# Mutating a nanobody against a nucleic acid ligase

The target was a 3'-phosphate/5'-hydroxy nucleic acid ligase from a marine sediment metagenome, possibly just one domain of it.

Target sequence: MIKLRYEVNKISDYKWEIPKGQKEGMKVPCIIFANEDLLIKADQDNALEQVVNVATLPGVVKASFAICP

Starting nanobody (VHH): EVQLVESGGGVVQPGGSLRLSCAASGSSVSTNIMAWYRQAPGKQRELVALILPGGITQSADSVKGRFTISRVNAKDTVYLQMNSLRPEDTALYYCYMKRDAGGKLTDYWGQGTLVTVSS

Predicted structure:
Amino acid sequence: MIKLRYEVNKISDYKWEIPKGQKEGMKVPCIIFANEDLLIKADQDNALEQVVNVATLPGVVKASFAICP
Amino acid sequence: EVQLVESGGGVVQPGGSLRLSCAASGSSVSTNIMAWYRQAPGKQRELVALILPGGITQSADSVKGRFTISRVNAKDTVYLQMNSLRPEDTALYYCYMKRDAGGKLTDYWGQGTLVTVSS
Repeated sequence: MIKLRYEVNKISDYKWEIPKGQKEGMKVPCIIFANEDLLIKADQDNALEQVVNVATLPGVVKASFAICP
Repeated sequence: EVQLVESGGGVVQPGGSLRLSCAASGSSVSTNIMAWYRQAPGKQRELVALILPGGITQSADSVKGRFTISRVNAKDTVYLQMNSLRPEDTALYYCYMKRDAGGKLTDYWGQGTLVTVSS
């Protein structure tokens, strides 16, 4: 079981989603392209938190944010 | 208390360049998302460019290749270099910070600096 700071839903083997509602003020979900190991590293490096914080920006209408490890 | 003060706006001919500055106080530009927004008359405020704490930047499609956001952390200052300016870039430009204090997010806005692009 992977323990991450955010709930992350698996879309496909290399595509993951942090749904809206994981942090107050999110306007859009976050989409992450990574395998499981890279996803864990991104969380450890606070990269997931940065992706989530971008989803809270005023006027954000394009939700997809790809992390390229 | 966080304060953001923009400068560098003015009147410029089409094809010209301007560099906007945003001096931050009360929090660091290096640890928060910084951005530039603009609002043209009769339009809603729109995101122009952003820079993440890690230095990654994003720009709106309408300014991609023409505008560059940057920062100098030692000065707590964020810049917007605007090249190849067009009349549709005429707007009030705002500096913005999404401050993250222990997971609590707060929005801060500058007063705006006016950019007019006219022939």

Residues are numbered sequentially along each chain, not by an antibody scheme. All structures and binding outcomes here were computed from models, not measured.

The starting nanobody lay against a target helix and the loop after it. Its Pro53 (CDR2) rested on target Gln50, and Ile33 (CDR1) on target Asn53, Val54 and Leu57. Framework residues Tyr37 and Trp109, with Tyr96 of CDR3, gathered around target Pro58. Also in CDR3, Lys98 and Asp100 hydrogen-bonded to target Thr56 and Asn53, respectively, while Leu105 lay against target Lys23, Asn53 and Thr56.

Each mutant was made from and compared with the reference, the best design up to that point. Mutation names always refer to the nanobody.

## 1. I33E

I33E left predicted affinity about the same, so the reference stood. Glu33 kept the packing on target Asn53 and Val54, gave up Leu57, and hydrogen-bonded to the Val54 backbone. Small gains also appeared in CDR2, and the new contacts may have offset the lost hydrophobic one.

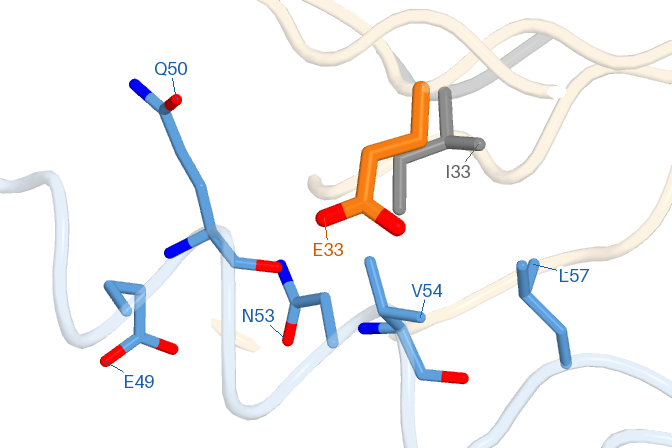
I33E near target Gln50, Asn53, Val54 and Leu57, with the old side chain gray, the new one orange and target residues blue. These views use one predicted model apiece and draw its polar contacts as dashes; only those that persist from model to model count as bonds in the text.

## 2. G54L

G54L, in CDR2, raised predicted affinity and became the reference. Glycine had made no lasting contact, whereas Leu54 packed against target Ala47 and Gln50 and formed a backbone hydrogen bond to Gln50. Leucine probably helped by covering surface that glycine, having no side chain, left open.

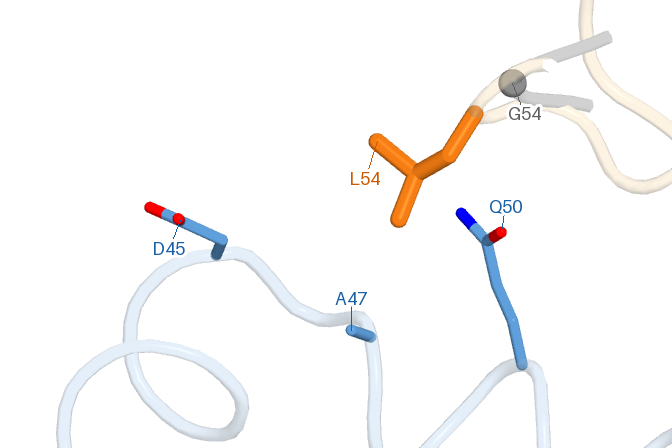
G54L beside target Asp45, Ala47 and Gln50.

## 3. I33F/D107N

I33F/D107N scored far below the reference, and the model could not place the nanobody reliably. Ile33 had fitted against target Asn53, Val54 and Leu57, while Asp107 in CDR3 only grazed target Pro58. A rigid aromatic ring may have been too bulky at position 33, but neither mutation was tested alone.

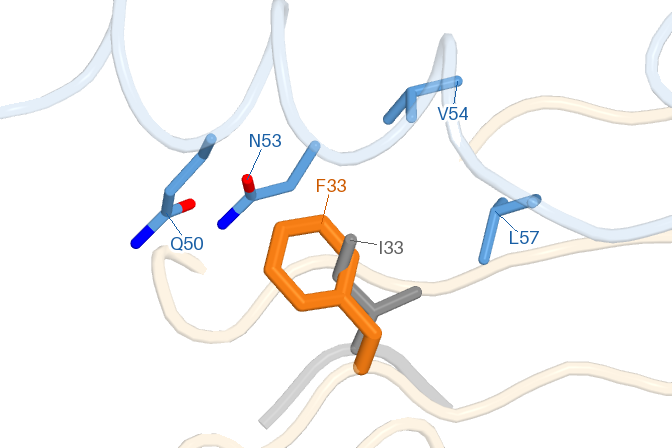
I33F among target Gln50, Asn53, Val54 and Leu57.

## 4. L52G/L54E

Predicted affinity was much lower with L52G/L54E, which had no dependable docked structure. Leu52 in CDR2 had only brushed target Gln50 and Val54, but glycine could have loosened the loop. Glu54 replaced the leucine covering target Ala47 and Gln50 with a negative charge, possibly repelled by the target's nearby Asp45.

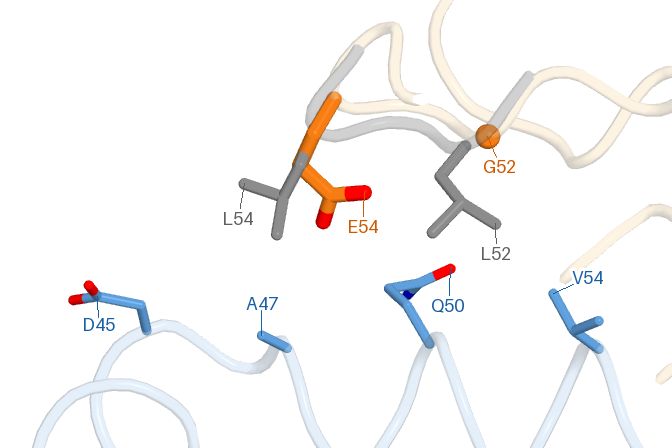
L52G and L54E with target Asp45, Ala47, Gln50 and Val54.

## 5. L54N/Q58F

L54N/Q58F was predicted to destabilize the complex. Asn54 still packed on and hydrogen-bonded to target Gln50, but lost Ala47. Phe58 in CDR2 settled against target Phe65, which glutamine had hardly reached. The loss of nonpolar cover at position 54 may have outweighed that aromatic contact.

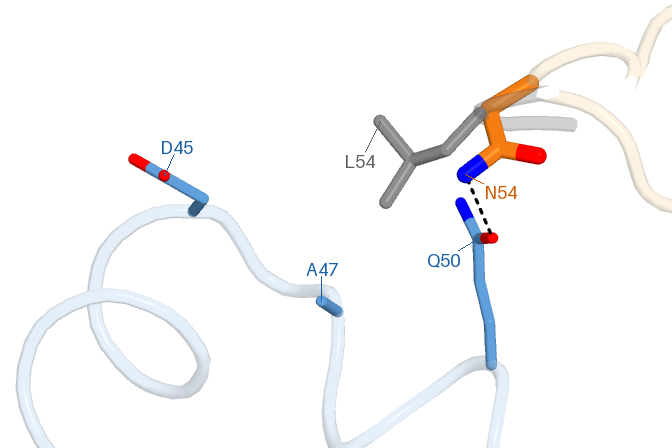
L54N beside target Asp45, Ala47 and Gln50.

## 6. L52Q/Y96N

L52Q/Y96N scored far below the reference, with no clear binding orientation. Both mutations made a hydrophobic side chain polar. Leu52 had made only glancing contact, but Tyr96 had covered target Leu57 and Pro58, a nonpolar patch that the small asparagine seems ill suited to bury. Either change could have been responsible.

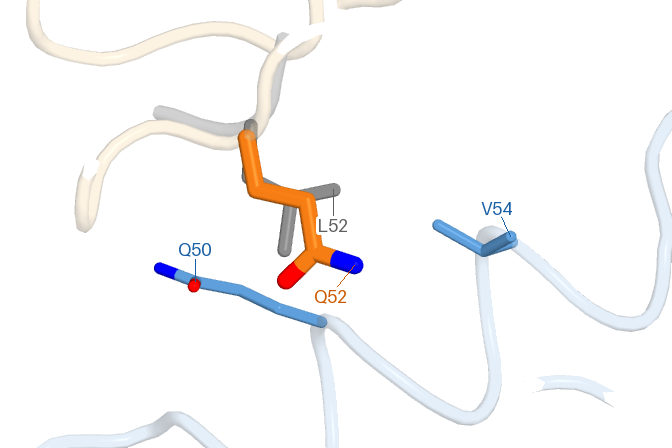
L52Q near target Gln50 and Val54.

## 7. K98D

K98D alone lowered predicted affinity sharply and left the docking uncertain. Lys98 had hydrogen-bonded to the side chain and backbone of target Thr56, while packing along Thr56 and Leu57. Aspartate was probably too short to do the same, and its side chain normally cannot donate hydrogen bonds.

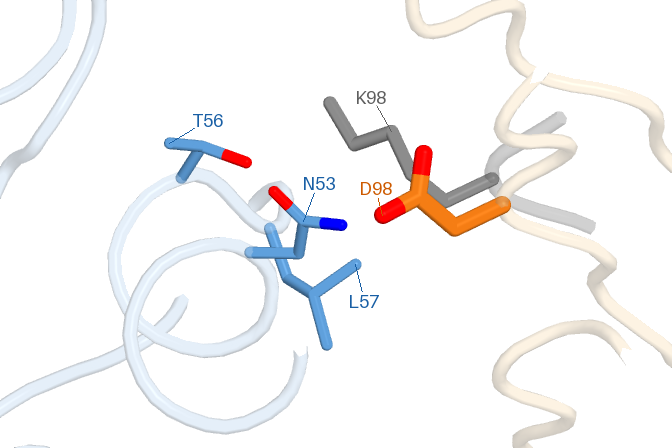
K98D facing target Asn53, Thr56 and Leu57.

## 8. K98Q/D100Q

K98Q/D100Q was predicted to stabilize the complex and became the reference. Gln98 lost the bond to the target backbone but still hydrogen-bonded to Thr56 and packed on Leu57, so a positive charge was apparently dispensable. Asp100 had sat close to the like-charged target Glu49, whereas Gln100 hydrogen-bonded to both Glu49 and Asn53.

Relief of that repulsion is a plausible explanation, though the mutations were not separated. Elsewhere, nanobody Leu50 gained packing on target Val54, and nanobody Asp61 formed a salt bridge with target Lys62.

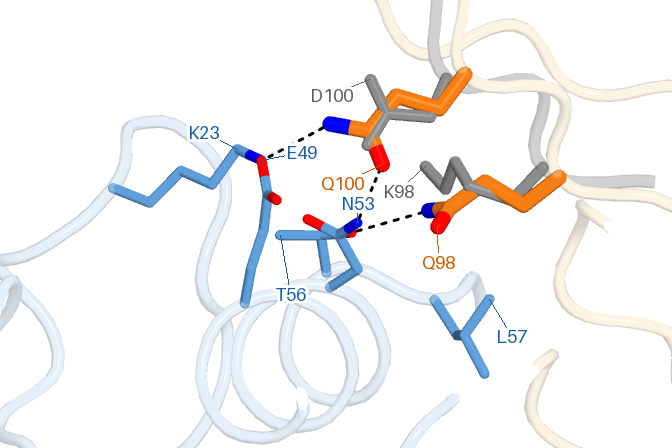
K98Q and D100Q with target Lys23, Glu49, Asn53, Thr56 and Leu57.

## 9. L52S

With L52S, predicted affinity was lower. In this reference Leu52 packed on target Gln50, but serine only skimmed target Val54. Nanobody Leu50 picked up target Leu57, and nanobody Gln58 shifted its hydrogen bonding from the backbone of target Ser64 to those of Ala63 and Phe65. These adjustments apparently did not replace a large nonpolar side chain.

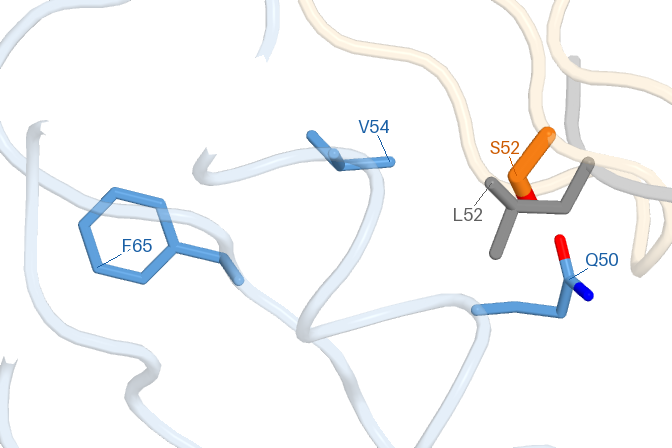
L52S near target Gln50, Val54 and Phe65.

## 10. L52S/L54N

L52S/L54N scored far below the reference. Ser52 again made little contact, and Asn54 held target Gln50 but not Ala47. Nanobody Gln58 also shifted its hydrogen bond and stopped packing on target Phe65. Because L52S alone had cost less, the comparison pointed to an added penalty from asparagine at position 54.

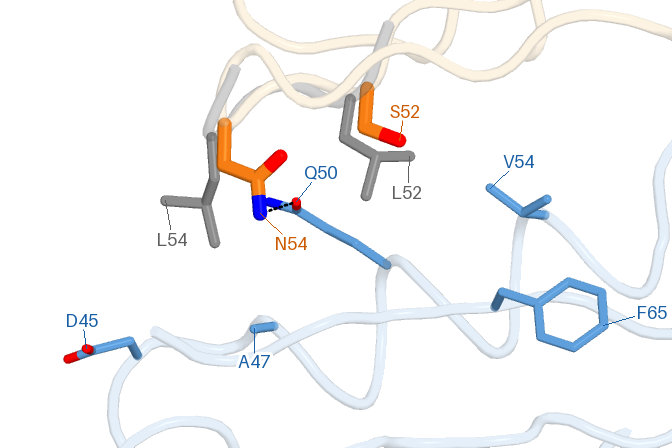
L52S and L54N with target Asp45, Ala47, Gln50, Val54 and Phe65.

## 11. L54P

L54P was predicted to destabilize the complex strongly. Pro54 kept none of leucine's contacts with target Ala47 and Gln50. Proline has no backbone NH and restricts loop shape, which may explain why the losses spread along CDR2: Leu50, Leu52 and Gln58 let go of target Val54, Gln50 and Ser64, respectively. Nanobody Leu105 gained packing on target Thr56, evidently too little to compensate.

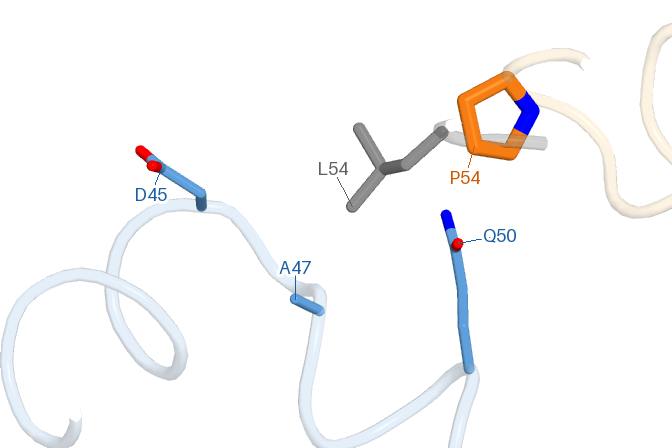
L54P beside target Asp45, Ala47 and Gln50.

## 12. Y96D/D107S

Y96D/D107S gave much lower predicted affinity and no trustworthy placement. Asp107 had been marginal to the interface, so the likelier cause was swapping the Tyr96 ring for a charge beside target Leu57 and Pro58. That would agree with mutant 6, although position 96 never changed alone.

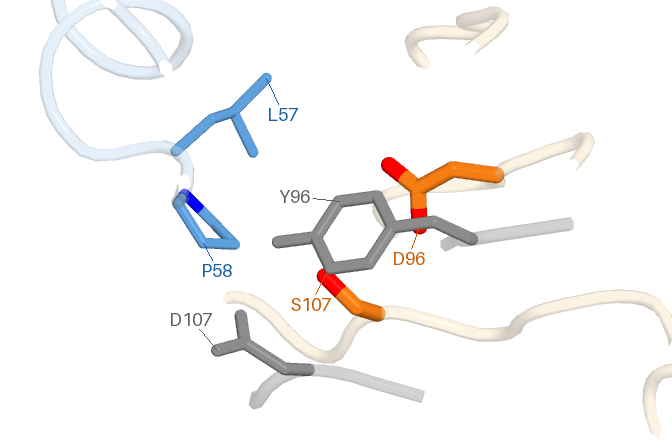
Y96D and D107S near target Leu57 and Pro58.

## 13. L52I/Q58D

L52I/Q58D scored above the reference and replaced it. Ile52 packed on target Gln50, as leucine had. Asp58 gave up glutamine's hydrogen bond to the target Ser64 backbone and its packing on Phe65, making only faint contact with those residues and Lys62. Attraction to that lysine is conceivable, but the contacts did not explain the gain.

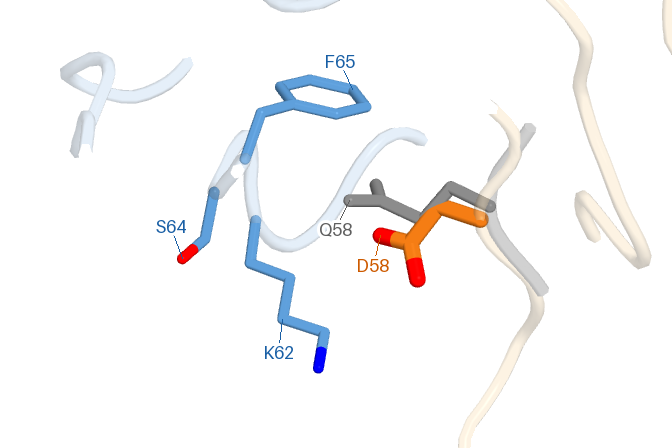
Q58D near target Lys62, Ser64 and Phe65.

## 14. L50H/P53L

Predicted affinity was higher with L50H/P53L, which became the reference. His50 in CDR2 kept leucine's contact with target Val54 but lost Phe65. Where Pro53 had touched only target Gln50, Leu53 packed on Asn46, Ala47 and Gln50 and made a backbone hydrogen bond to Gln50.

Neighboring nanobody residues rearranged. Thr31 gained a backbone hydrogen bond to target Gln50, Ile33 traded Leu57 for Gln50, and Ile52 reached Val51. Leu54 left Gln50 and now lay against target Ala42, Asp45, Ala47 and Pro69. Broader coverage by CDR2 probably helped, but neither mutation can take the credit alone.

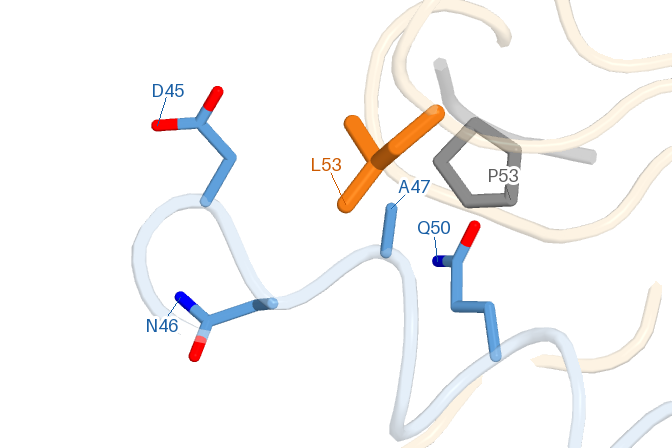
P53L beside target Asp45, Asn46, Ala47 and Gln50.

## 15. N32I/I33T

N32I/I33T, both in CDR1, lowered predicted affinity greatly. Position 32 hardly met target Gln50 before or after. Thr33 kept only a trace of the packing that isoleucine had made on target Gln50, Asn53 and Val54. Since the longer glutamate had been tolerated earlier, lost reach is a likelier reason than polarity, though N32I may have contributed.

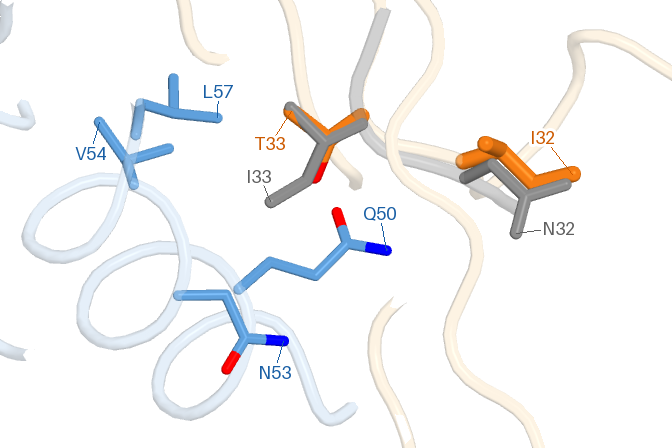
N32I and I33T with target Gln50, Asn53, Val54 and Leu57.

## 16. T31L

T31L scored about level with the reference and was not kept. Both threonine and leucine hydrogen-bonded to target Gln50 through the backbone, so the side chain at this CDR1 position seemed to matter little.

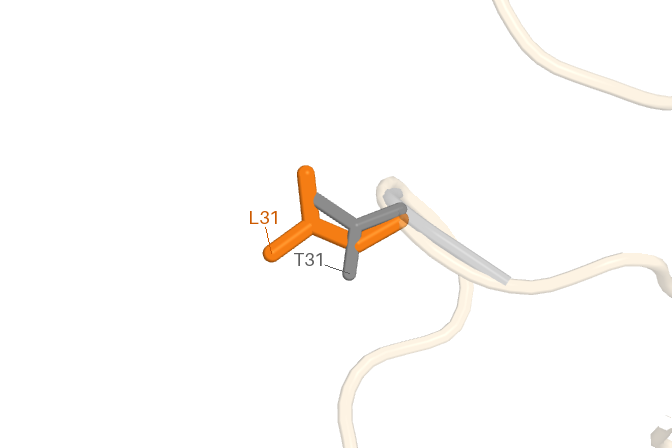
T31L, with no target residue close enough to be drawn.

## 17. L53F/L54R

L53F/L54R was predicted to destabilize the complex. Phe53 kept target Ala47 and the backbone hydrogen bond to Gln50, but exchanged packing on Asn46 and Gln50 for Asp45. Arg54 formed a salt bridge with target Asp45 in place of leucine's packing on Ala42, Asp45, Ala47 and Pro69. Charged groups are costly to strip of water, and this pairing may not have repaid the lost packing.

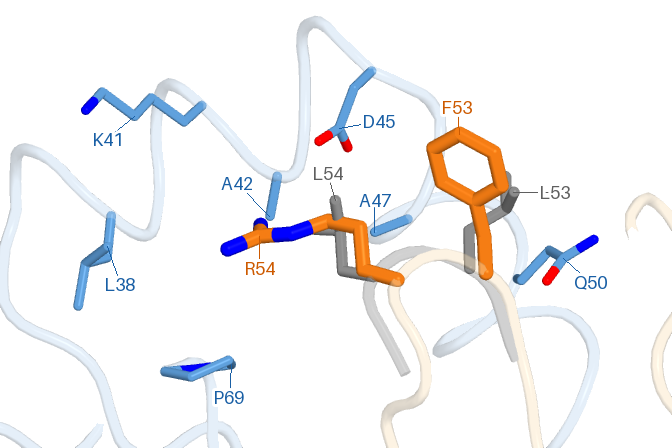
L53F and L54R with target Lys41, Ala42, Asp45, Ala47, Gln50 and Pro69.

## 18. I52V

I52V scored below the reference. Valine, one carbon smaller, still packed on target Gln50 but no longer reached Val51, and nanobody Leu54 lost target Pro69. Position 52 thus appeared both to fill space and to support the neighboring loop.

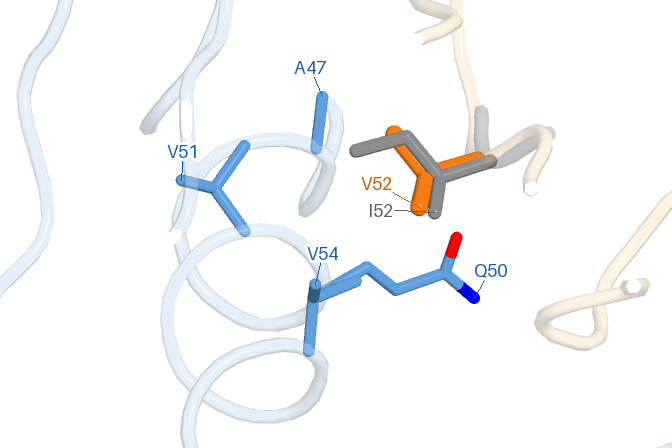
I52V near target Ala47, Gln50, Val51 and Val54.

## The resulting design

The best design overall was mutant 14, carrying L50H/L52I/P53L/G54L/Q58D/K98Q/D100Q. Its predicted affinity was far higher than the starting design's, and its interface was modeled with confidence.

Final nanobody: EVQLVESGGGVVQPGGSLRLSCAASGSSVSTNIMAWYRQAPGKQRELVAHIILLGITDSADSVKGRFTISRVNAKDTVYLQMNSLRPEDTALYYCYMQRQAGGKLTDYWGQGTLVTVSS

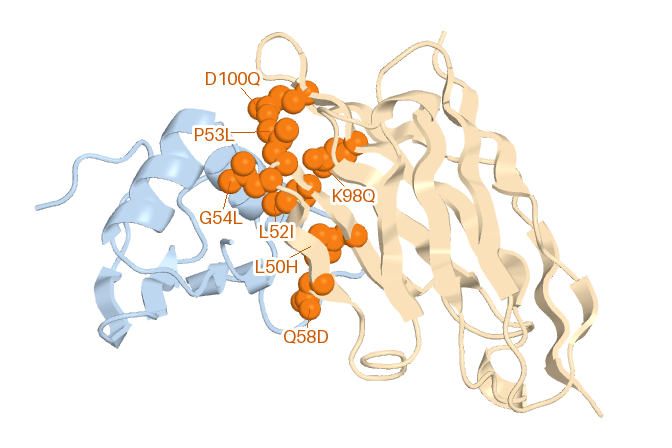
The whole final complex, with the target pale blue, the nanobody pale orange and side chains that differ from the start as orange spheres.

## What this target wants from a binder

The predictions favored large aliphatic side chains in CDR2: isoleucine or leucine at 52 against target Gln50, leucine at 53 over Asn46, Ala47 and Gln50, and leucine at 54 toward Ala42, Ala47 and Pro69. Position 33 needed to reach target Asn53 and Val54, as isoleucine and glutamate did. Tyr37 and Tyr96 covered the target's Leu57–Pro58 patch.

On the polar side, the models favored neutral glutamines at 98 and 100, long enough to hydrogen-bond to target Thr56, Glu49 and Asn53. Nanobody Asp61 paired with target Lys62, and Ile56 packed on target Ala66, Cys68 and Pro69, though neither was varied.

The predictions argued against shrinking position 52, proline or asparagine at 54, and aspartate at 98. On evidence from double mutants only, they also disfavored charges at 54, small polar residues at 96, and phenylalanine or threonine at 33.